A minibinder against nicotinamide-nucleotide amidohydrolase PncC

The target was nicotinamide-nucleotide amidohydrolase PncC from Alphaproteobacteria: MNTNTELAKKVVDKLNNLKIMLTSAESCTGGQVASTIINVPGSSKIFDRGFVTYHDNSKIEILRVPEELITSYGAVSKEVAIAMAEGALSISNASISVSCTGIAGPSGGTQIKPVGLVYIALIYKQKKINIKKNFGNIGRSLIRELTTKSILKLILDS

The starting binder had 68 residues: QDEDDEDEIDRLIAKKLREARRGGIREIVLVDGDDDGNDVIYVYVDSLDEEDEEALRRMIRRIFRNLQ

Modelled complex:
């Protein structure tokens, strides 16, 4: 039984027990990770802030993602997802950060980077985890929802 | 998954951690499924001692199992 609401309740409980604060850096999910977590009563104990950096310039200006990473690897890349999580962590009062950048579609995909490609990052203590997900061309809303789910699961598994 | 699958996954993770430590590489790459278009885990660590390694193995196994 793993609705995003149920996963978010578990995330809030886990992070409250650990007494640590979370920050998020979202692109393709448009704030859905933050919104899903904040919907849980008591989330203010563990949620510091969320960043929605949808356009490339906002990643650079707000999260301090090096522009060279975007020009070299594209905004939808392992390197940019990690840099987004690093930026969110450095600008916030959180101890754990998560990020996502991807192609929810229906347009914007290529053969090499198709619709459904999403990079997720998590940084906690001395560890940086990146997950490359290939959801497939399953619809914009579902890709965004499954990205949110993957992030919630990653927090629980870390 | 059953006991044989867990043993195989544990051996793969242990092998990748030994390779990372021996070669000075701080990146662990795990691929779920075939080589094309599958989910991939990249794990970056600054340092790895024996107690941290066991905790890291458990974490990677949980993440790997939940990729579906």
């Amino acid at each position: 039984m793993n609705t995003n609401t149920e996963l978010a309740k578990k995330v809030v409980d886990k992070l409250n027990n650990l007494k640590i604060m979370l920050t998020s850096a979202e692109s393709c999910t448009g704030g859905q990770v933050a919104s899903t977590i904040i919907n849980v009563p008591g989330s203010s104990k563990i949620f510091d802030r969320g960043f929605v950096t949808y356009h490339d310039n906002s990643k650079i200006e707000i999260l301090r993602v090096p522009e060279e990473l975007i020009t070299s690897y594209g905004a939808v890349s392992k390197e940019v997802a990690i840099a987004m999580a690093e930026g969110a962590l450095s600008i916030s009062n959180a101890s754990i950060s998560v990020s996502c950048t991807g192609i929810a579609g229906p347009s914007g995909g290529t053969q090499i980077k198709p619709v459904g490609l999403v990079y997720i990052a998590l940084i906690y203590k001395q560890k940086k985890i990146n997950i490359k997900k290939n959801f497939g061309n399953i619809g914009r809303s579902l890709i965004r929802e499954l990205t949110t789910k993957s992030i919630l699961k990653l927090i629980l598994d870390s | 998954q059953d006991e044989d699958d867990e043993d195989e996954i544990d051996r793969l993770i242990a092998k990748k951690l030994r390779e990372a430590r021996r070669g000075g590489i701080r990146e662990i790459v795990l691929v779920d499924g075939d080589d094309d278009g599958n989910d991939v885990i990249y794990v970056y660590v600054d340092s790895l001692d024996e107690e941290d390694e066991e905790a890291l193995r458990r974490m990677i196994r949980r993440i790997f199992r939940n990729l579906q």

The site centred on a lysine-rich strand of the target, Lys127 to Asn134, preceded by Gln126. Nearby helices supplied Lys78, Ile82, Lys153, Leu154 and Asp157, with Ser158 just beyond. The binder's second strand paired with the target strand through backbone hydrogen bonds, while its second helix lay against the target's nonpolar Ile129, Ile131 and Leu154. Every structure described here, and every gain, loss or lack of effect, was computed rather than measured.

1. The verdict on Tyr44 to Ser and Arg62 to Val was reduced predicted binding. In the binder's second strand, Tyr44 had hydrogen-bonded to the target's Lys78 and rested against Ile82 and Lys128. In its second helix, Arg62 had bonded to the backbone of the target's Asp157. The variant could not be placed reliably, so neither shortened side chain could be singled out. The starting design remained the running best.

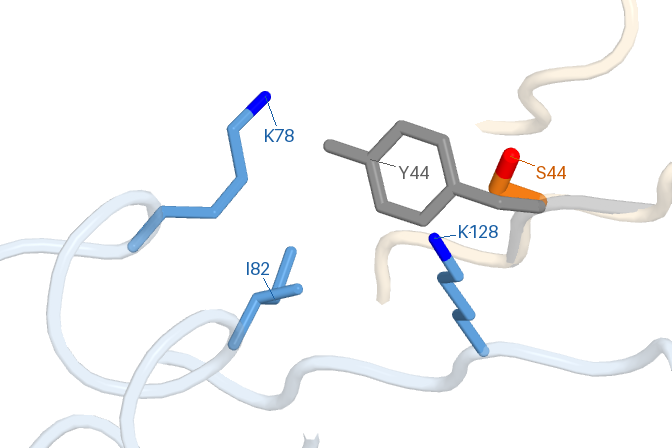
Tyr44 to Ser, with the old side chain in gray, the new one in orange and the target's Lys78, Ile82 and Lys128 in blue. Here and below, any dashes link polar atoms that lie close in one sampled model; the description keeps to bonds found in a majority of the models.

2. Given Tyr44 to Glu and Asp46 to Pro, the model expected essentially unaltered binding. Glu44 gave up the target's Lys78 and Ile82 but kept its packing and backbone bond with Lys128. In the following loop, Pro46 touched the target's Gln126 without the former backbone bond, and the binder's Ile63 gained contact with the target's Ile129. Gains and losses may have balanced, and neither change was kept.

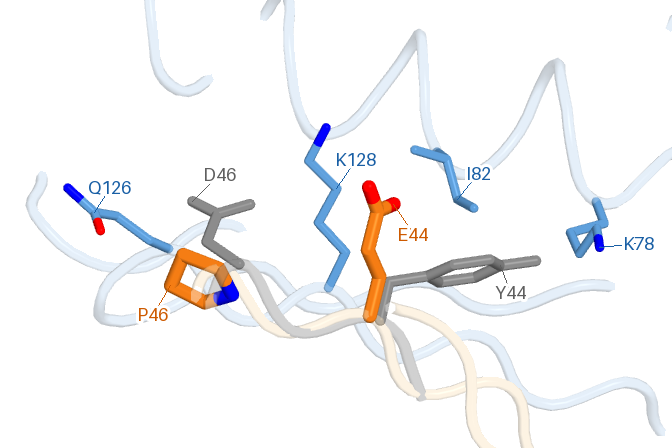
Tyr44 to Glu and Asp46 to Pro, with the target's Lys78, Ile82, Gln126 and Lys128.

3. With Asp39 to Ile, Val45 to Ala and Asp46 to Asn, the binder was predicted to hold the target much as before. Ile39, in the pairing strand, still lay against the target's Lys133 but could form no salt bridge, and hydrogen bonds from binder residues 37 to 39 to Asn134 disappeared. Ala45 and Asn46 only grazed the target's Gln126. The binder's Asn66 gained a backbone bond to Lys153, which hardly explained why so much loss was tolerated. The changes were set aside.

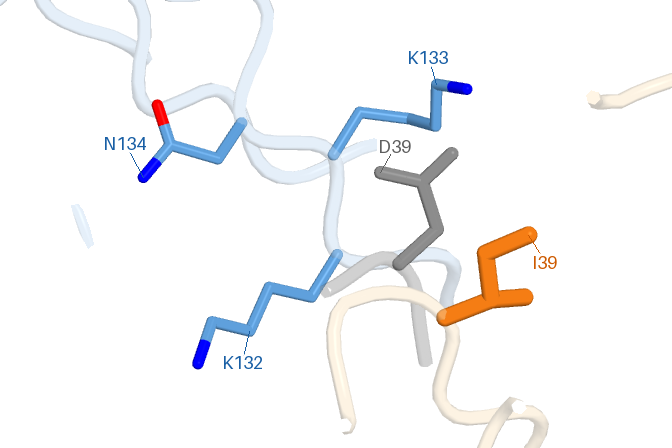
Asp39 to Ile beside the target's Lys132, Lys133 and Asn134.

4. For Tyr42 to Trp and Asn66 to Asp, the computed verdict was improved binding. In mid-strand, Trp42 kept tyrosine's contacts with the target's Lys78 and Asn130 and also reached Lys132, perhaps because a broad indole suits the hydrocarbon stems of lysines. In the second helix, Asp66 met the target's Lys153 but traded a hydrogen bond to Asp157 for a close approach of like charges. The binder's Glu27 lost its salt bridge to Lys78. Both changes entered the running best, their separate contributions unknown.

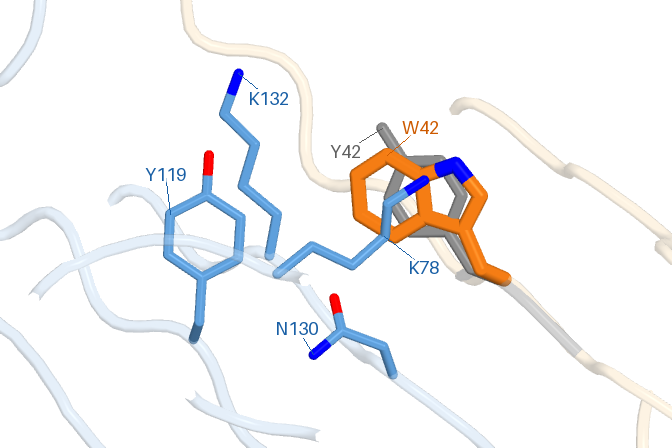
Tyr42 to Trp among the target's Lys78, Tyr119, Asn130 and Lys132.

5. Given Val43 to Ala and Leu56 to Ile, expected binding was greatly diminished. Strand residue Val43 had rested on the target's Ile129, while helix residue Leu56 had only brushed Lys127. No dependable complex emerged, possibly because the changes loosened the nonpolar packing between the binder's strand, its helix and the target. Both were discarded.

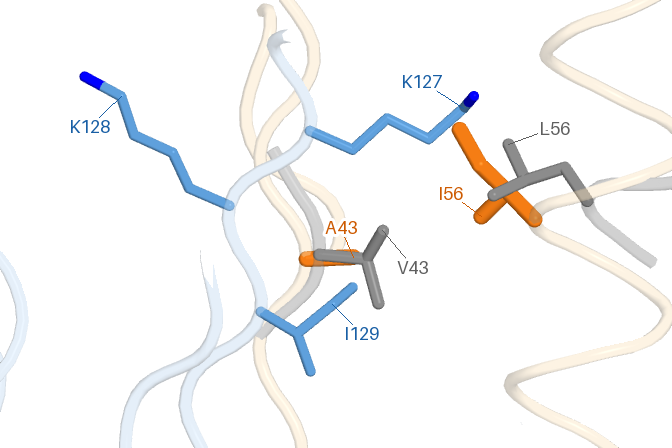
Val43 to Ala and Leu56 to Ile, with the target's Lys127, Lys128 and Ile129.

6. With Glu27 to Asp, Gly37 to Asp and Ile60 to Leu, the design was predicted to bind more avidly. Loop residue Gly37 had by then only skimmed the target's Asn134, whereas Asp37 made a backbone hydrogen bond to it. Asp27 in the first strand and Leu60 in the second helix had no lasting target contact, but Trp42 now reached the target's Ile82 and Lys128. The interface may have settled differently, and all three changes were carried forward.

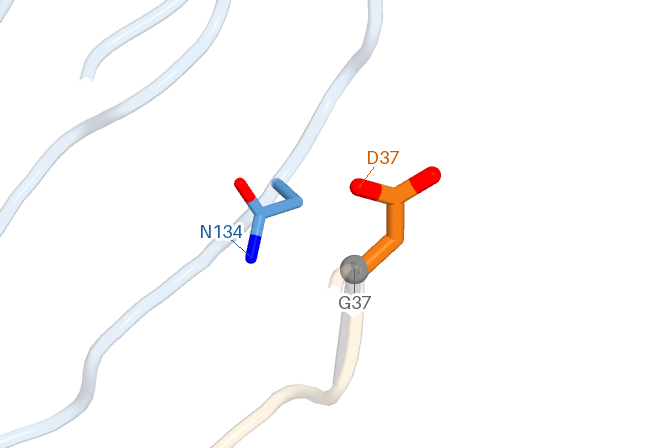
Gly37 to Asp next to the target's Asn134.

7. The verdict on Arg62 to Glu and Ile63 to Glu was sharply reduced predicted binding. These helix neighbours had engaged the target's Asp157 and Leu154, respectively. The variant had no trustworthy placement, but the old arrangement would have put one carboxylate near an aspartate and another against a nonpolar patch, both probably costly. The running best stood.

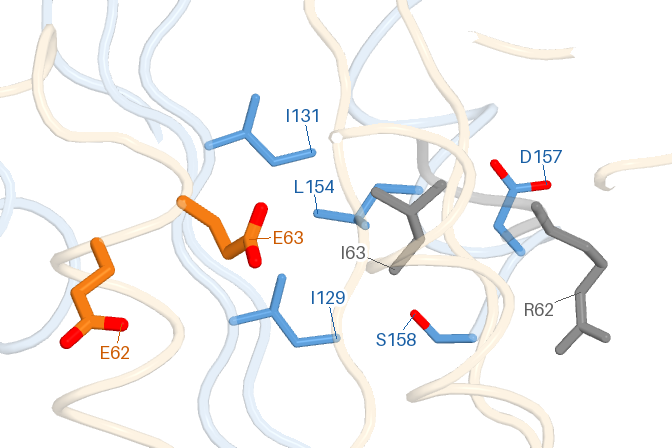
Arg62 to Glu and Ile63 to Glu laid onto the earlier design's pose, with the target's Ile129, Ile131, Leu154, Asp157 and Ser158.

8. Given Leu56 to Phe and Ile63 to Ala, the model expected much weaker binding. Phe56 made fuller contact with the target's Lys127, but Ala63 no longer reached Leu154. The binder's Trp42 and Val45 also lost their hold on the target's Lys128 and Lys127, respectively. A methyl group was plausibly too small to cover the nonpolar patch, although the bulky phenylalanine may also have disturbed the fit. Neither change was kept.

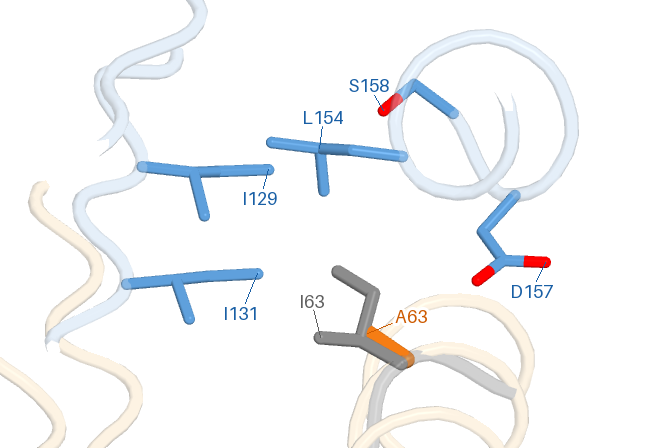
Ile63 to Ala, with the target's Ile129, Ile131, Leu154, Asp157 and Ser158.

9. With Asp27 to Arg and Ile41 to Leu, the design was predicted to bind far less avidly. Asp27 had made no steady target contact, and Ile41, in the pairing strand, had scarcely met the target's Asn130. Those contacts did not explain the drop, and the new complex was too uncertain to interpret. Repulsion between Arg27 and the target's Lys78 was one possibility. The design was dropped.

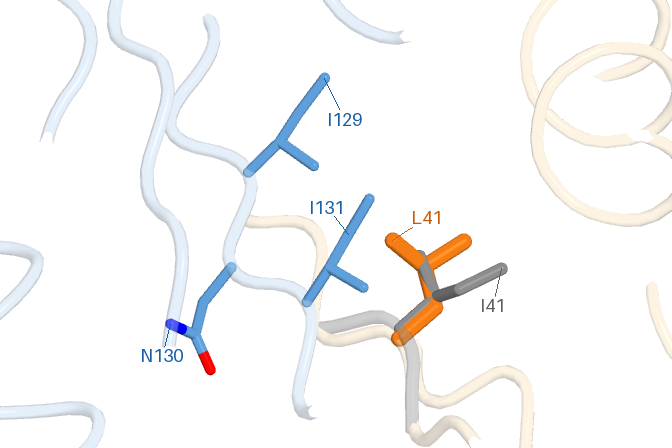
Ile41 to Leu beside the target's Ile129, Asn130 and Ile131.

10. On Asn38 to Arg, Tyr44 to Trp and Ile63 to Lys, the computed verdict was greatly reduced binding. The original residues had contacted the target's Asn134, Lys128 and Leu154, in that order, and the variant found no convincing position. Added positive charge may have suited the lysine-rich site poorly, especially against nonpolar Leu154, though the larger ring could also have contributed. None was retained.

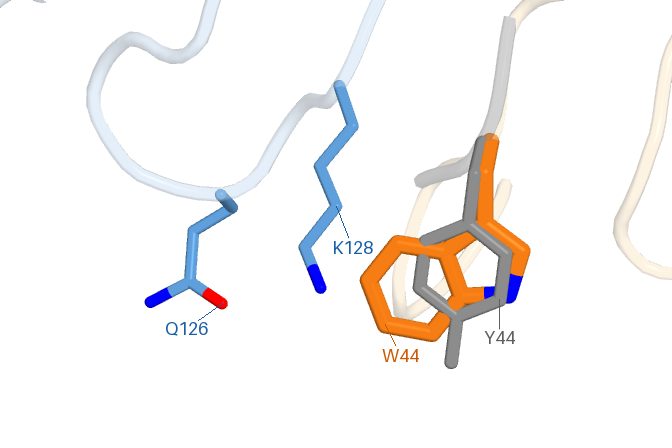
Tyr44 to Trp near the target's Gln126 and Lys128.

11. Given Trp42 to Leu and Met59 to Asp, expected binding fell steeply. Leu42 kept the backbone bond to the target's Asn130 and contact with Lys78, but no longer covered Ile82 or Lys128. In the second helix, Asp59 formed a salt bridge with the target's Lys127 while abandoning Ile129. Hydrogen bonds to the target's Lys133 and Asn134 also vanished. The new ion pair apparently could not repay these losses, and the running best was unchanged.

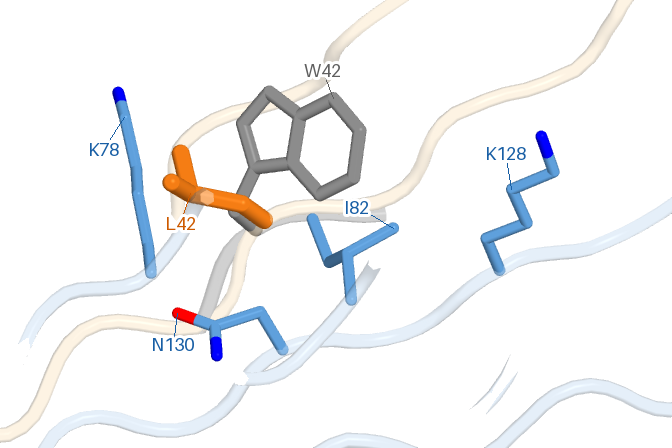
Trp42 to Leu among the target's Lys78, Ile82, Lys128 and Asn130.

12. With Arg21 to Lys and Asp46 to Pro, the binder was predicted to grip the target more tightly. Position 21, in the first helix, had no lasting target contact with either side chain. Pro46 replaced a backbone hydrogen bond to the target's Gln126 with packing, and the binder's Met59 left Lys127. The contacts offered no clear explanation, though proline may have stiffened the loop. Both changes joined the running best.

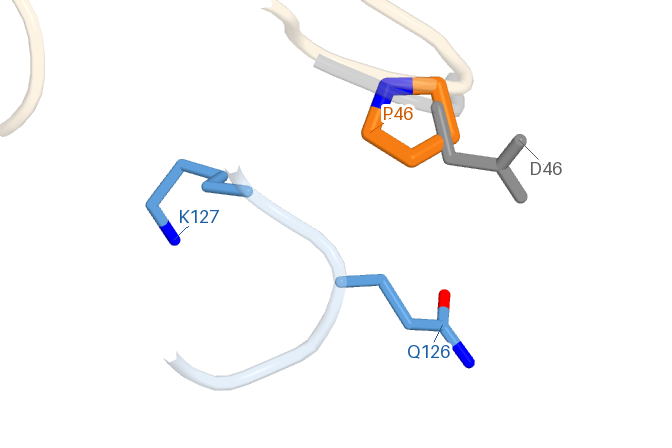
Asp46 to Pro beside the target's Gln126 and Lys127.

13. The verdict on Tyr44 to Asp and Asp66 to Glu was much poorer predicted binding. Asp44 kept the backbone bond to the target's Lys128 but no longer lay against that residue. Glu66 formed a salt bridge with the target's Lys153 while staying near the like charge of Asp157, and the binder's Leu67 lost its backbone bond to Lys133. Again, a salt bridge seemed not to offset losses elsewhere, and the changes were rejected.

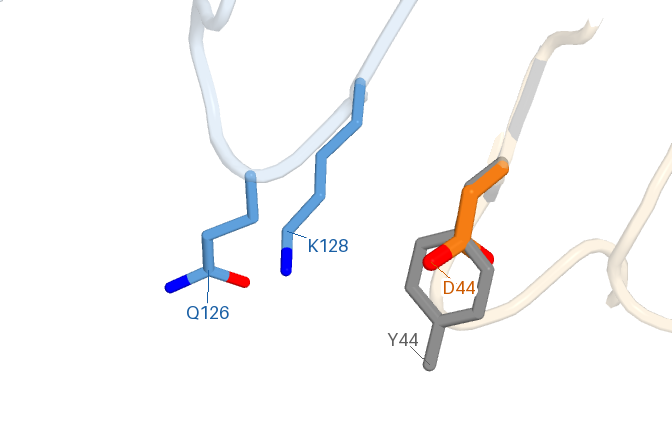
Tyr44 to Asp near the target's Gln126 and Lys128.

14. Given Tyr44 to Val, Arg62 to Glu and Ile63 to Val, the model expected severely diminished binding. The replaced side chains had leaned on the target's Lys128, Asp157 and Leu154, respectively, and no reliable arrangement was found without them. Smaller side chains on both strand and helix, together with an acid near Asp157, could have accounted for this. The running best stayed in place.

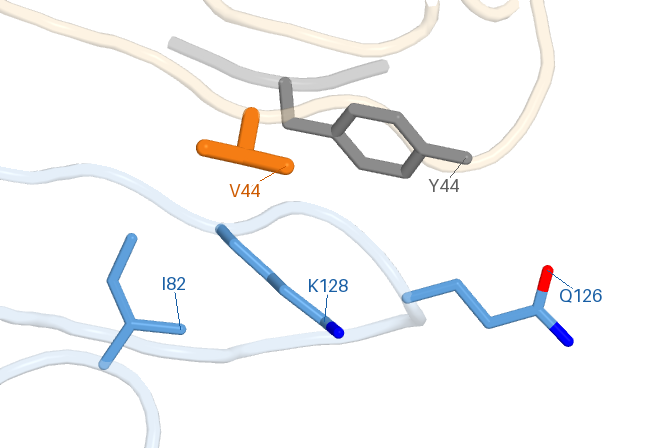
Tyr44 to Val, with the target's Ile82, Gln126 and Lys128.

15. With Asn38 to Ala and Ile41 to Leu, the design was expected to bind more avidly. Loop residue Ala38 preserved the backbone hydrogen bond to the target's Asn134, which needed no polar side chain. Leu41 lightly touched the target's Ile129 and Ile131 as well as Asn130, a difference too subtle to explain the gain with confidence. Both changes were adopted. Since Leu41 was acceptable here, Arg27 became the likelier culprit in design 9.

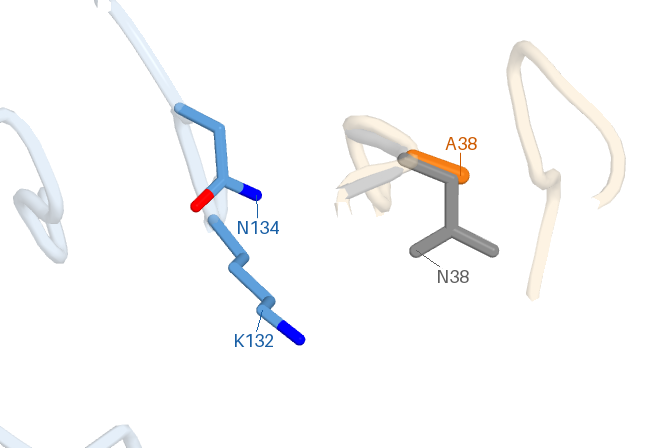
Asn38 to Ala beside the target's Lys132 and Asn134.

16. For Arg11 to Ala and Arg22 to Glu, the computed verdict was essentially unchanged binding. Both positions lay in the first helix, without steady target contact before or after, which probably explained the indifference. The binder's Glu51 ceased to rest against the target's Lys127, at no evident cost. The changes were not carried forward.

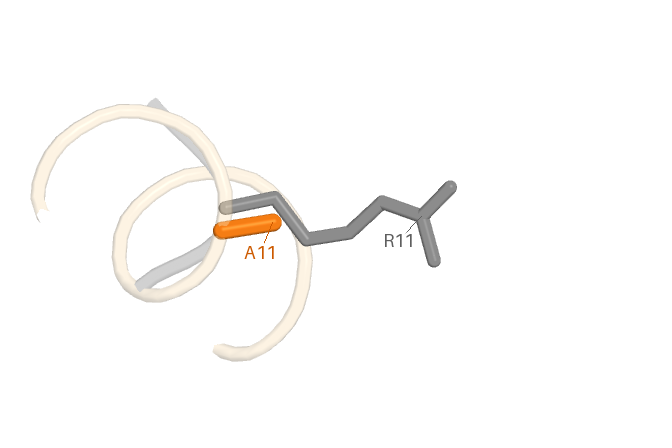
Arg11 to Ala, with no target residue close enough to be drawn.

17. Given Tyr44 to Glu, Val45 to Asp and Glu53 to Phe, the model expected far weaker binding. Tyr44 and Val45 had lain against the target's Lys128 and Lys127, while Glu53, in the second helix, had no steady partner on the target. The variant's position was uncertain. Because Glu44 had been tolerated in design 2, suspicion fell on the other changes or on the combination, although the surrounding sequence had also changed. None was kept.

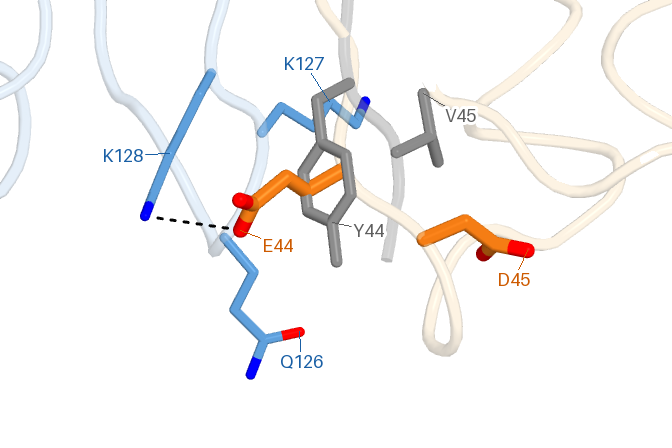
Tyr44 to Glu and Val45 to Asp, with the target's Gln126, Lys127 and Lys128.

The overall best was design 15, whose sequence was: QDEDDEDEIDRLIAKKLREAKRGGIRDIVLVDGDDDDADVLWVYVPSLDEEDEEALRRMLRRIFRDLQ

It carried Arg21 to Lys, Glu27 to Asp, Gly37 to Asp, Asn38 to Ala, Ile41 to Leu, Tyr42 to Trp, Asp46 to Pro, Ile60 to Leu and Asn66 to Asp. Its interface was modelled with confidence, and its predicted binding was far better than that of the starting design.

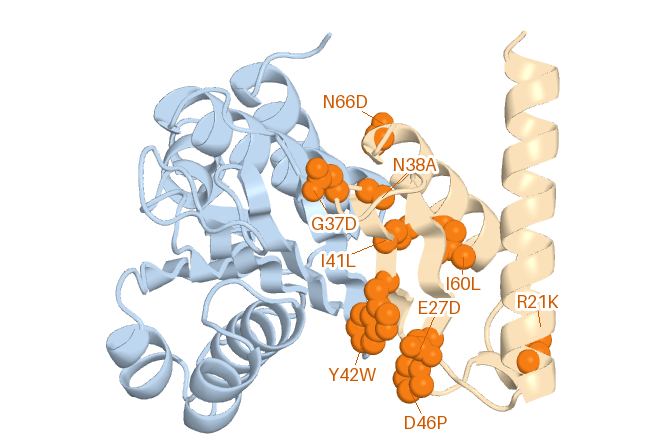
The whole final complex, with the target in pale blue, the binder in pale orange and side chains that differ from the start as orange spheres.

The predictions favored a binder whose residues 40, 42 and 44 paired, backbone to backbone, with the target's Lys132, Asn130 and Lys128. Along that strand they favored a broad aromatic side chain at 42 and retained valine at 43 and tyrosine at 44, although glutamate at 44 was once tolerated. The preferred flanking loops offered backbone bonds to the target's Asn134 from positions 37 and 38, valine at 45 against Lys127, and proline at 46 against Gln126. On the binder's helix, the favored designs covered the target's Ile129, Leu154 and Ile131 with nonpolar Met59, Ile63 and Leu67, and kept Arg62 beside Asp157.

The predictions disfavored designs with a charged or smaller residue at 63, an acid at 59 or 62, smaller side chains at 42 or 43, or arginine at 27. Because changes always came in groups, these preferences remained inferences. Despite the target's many lysines, designs that gained a salt bridge to one while losing packing fared much worse, suggesting that a binder should preserve nonpolar coverage before adding complementary charge.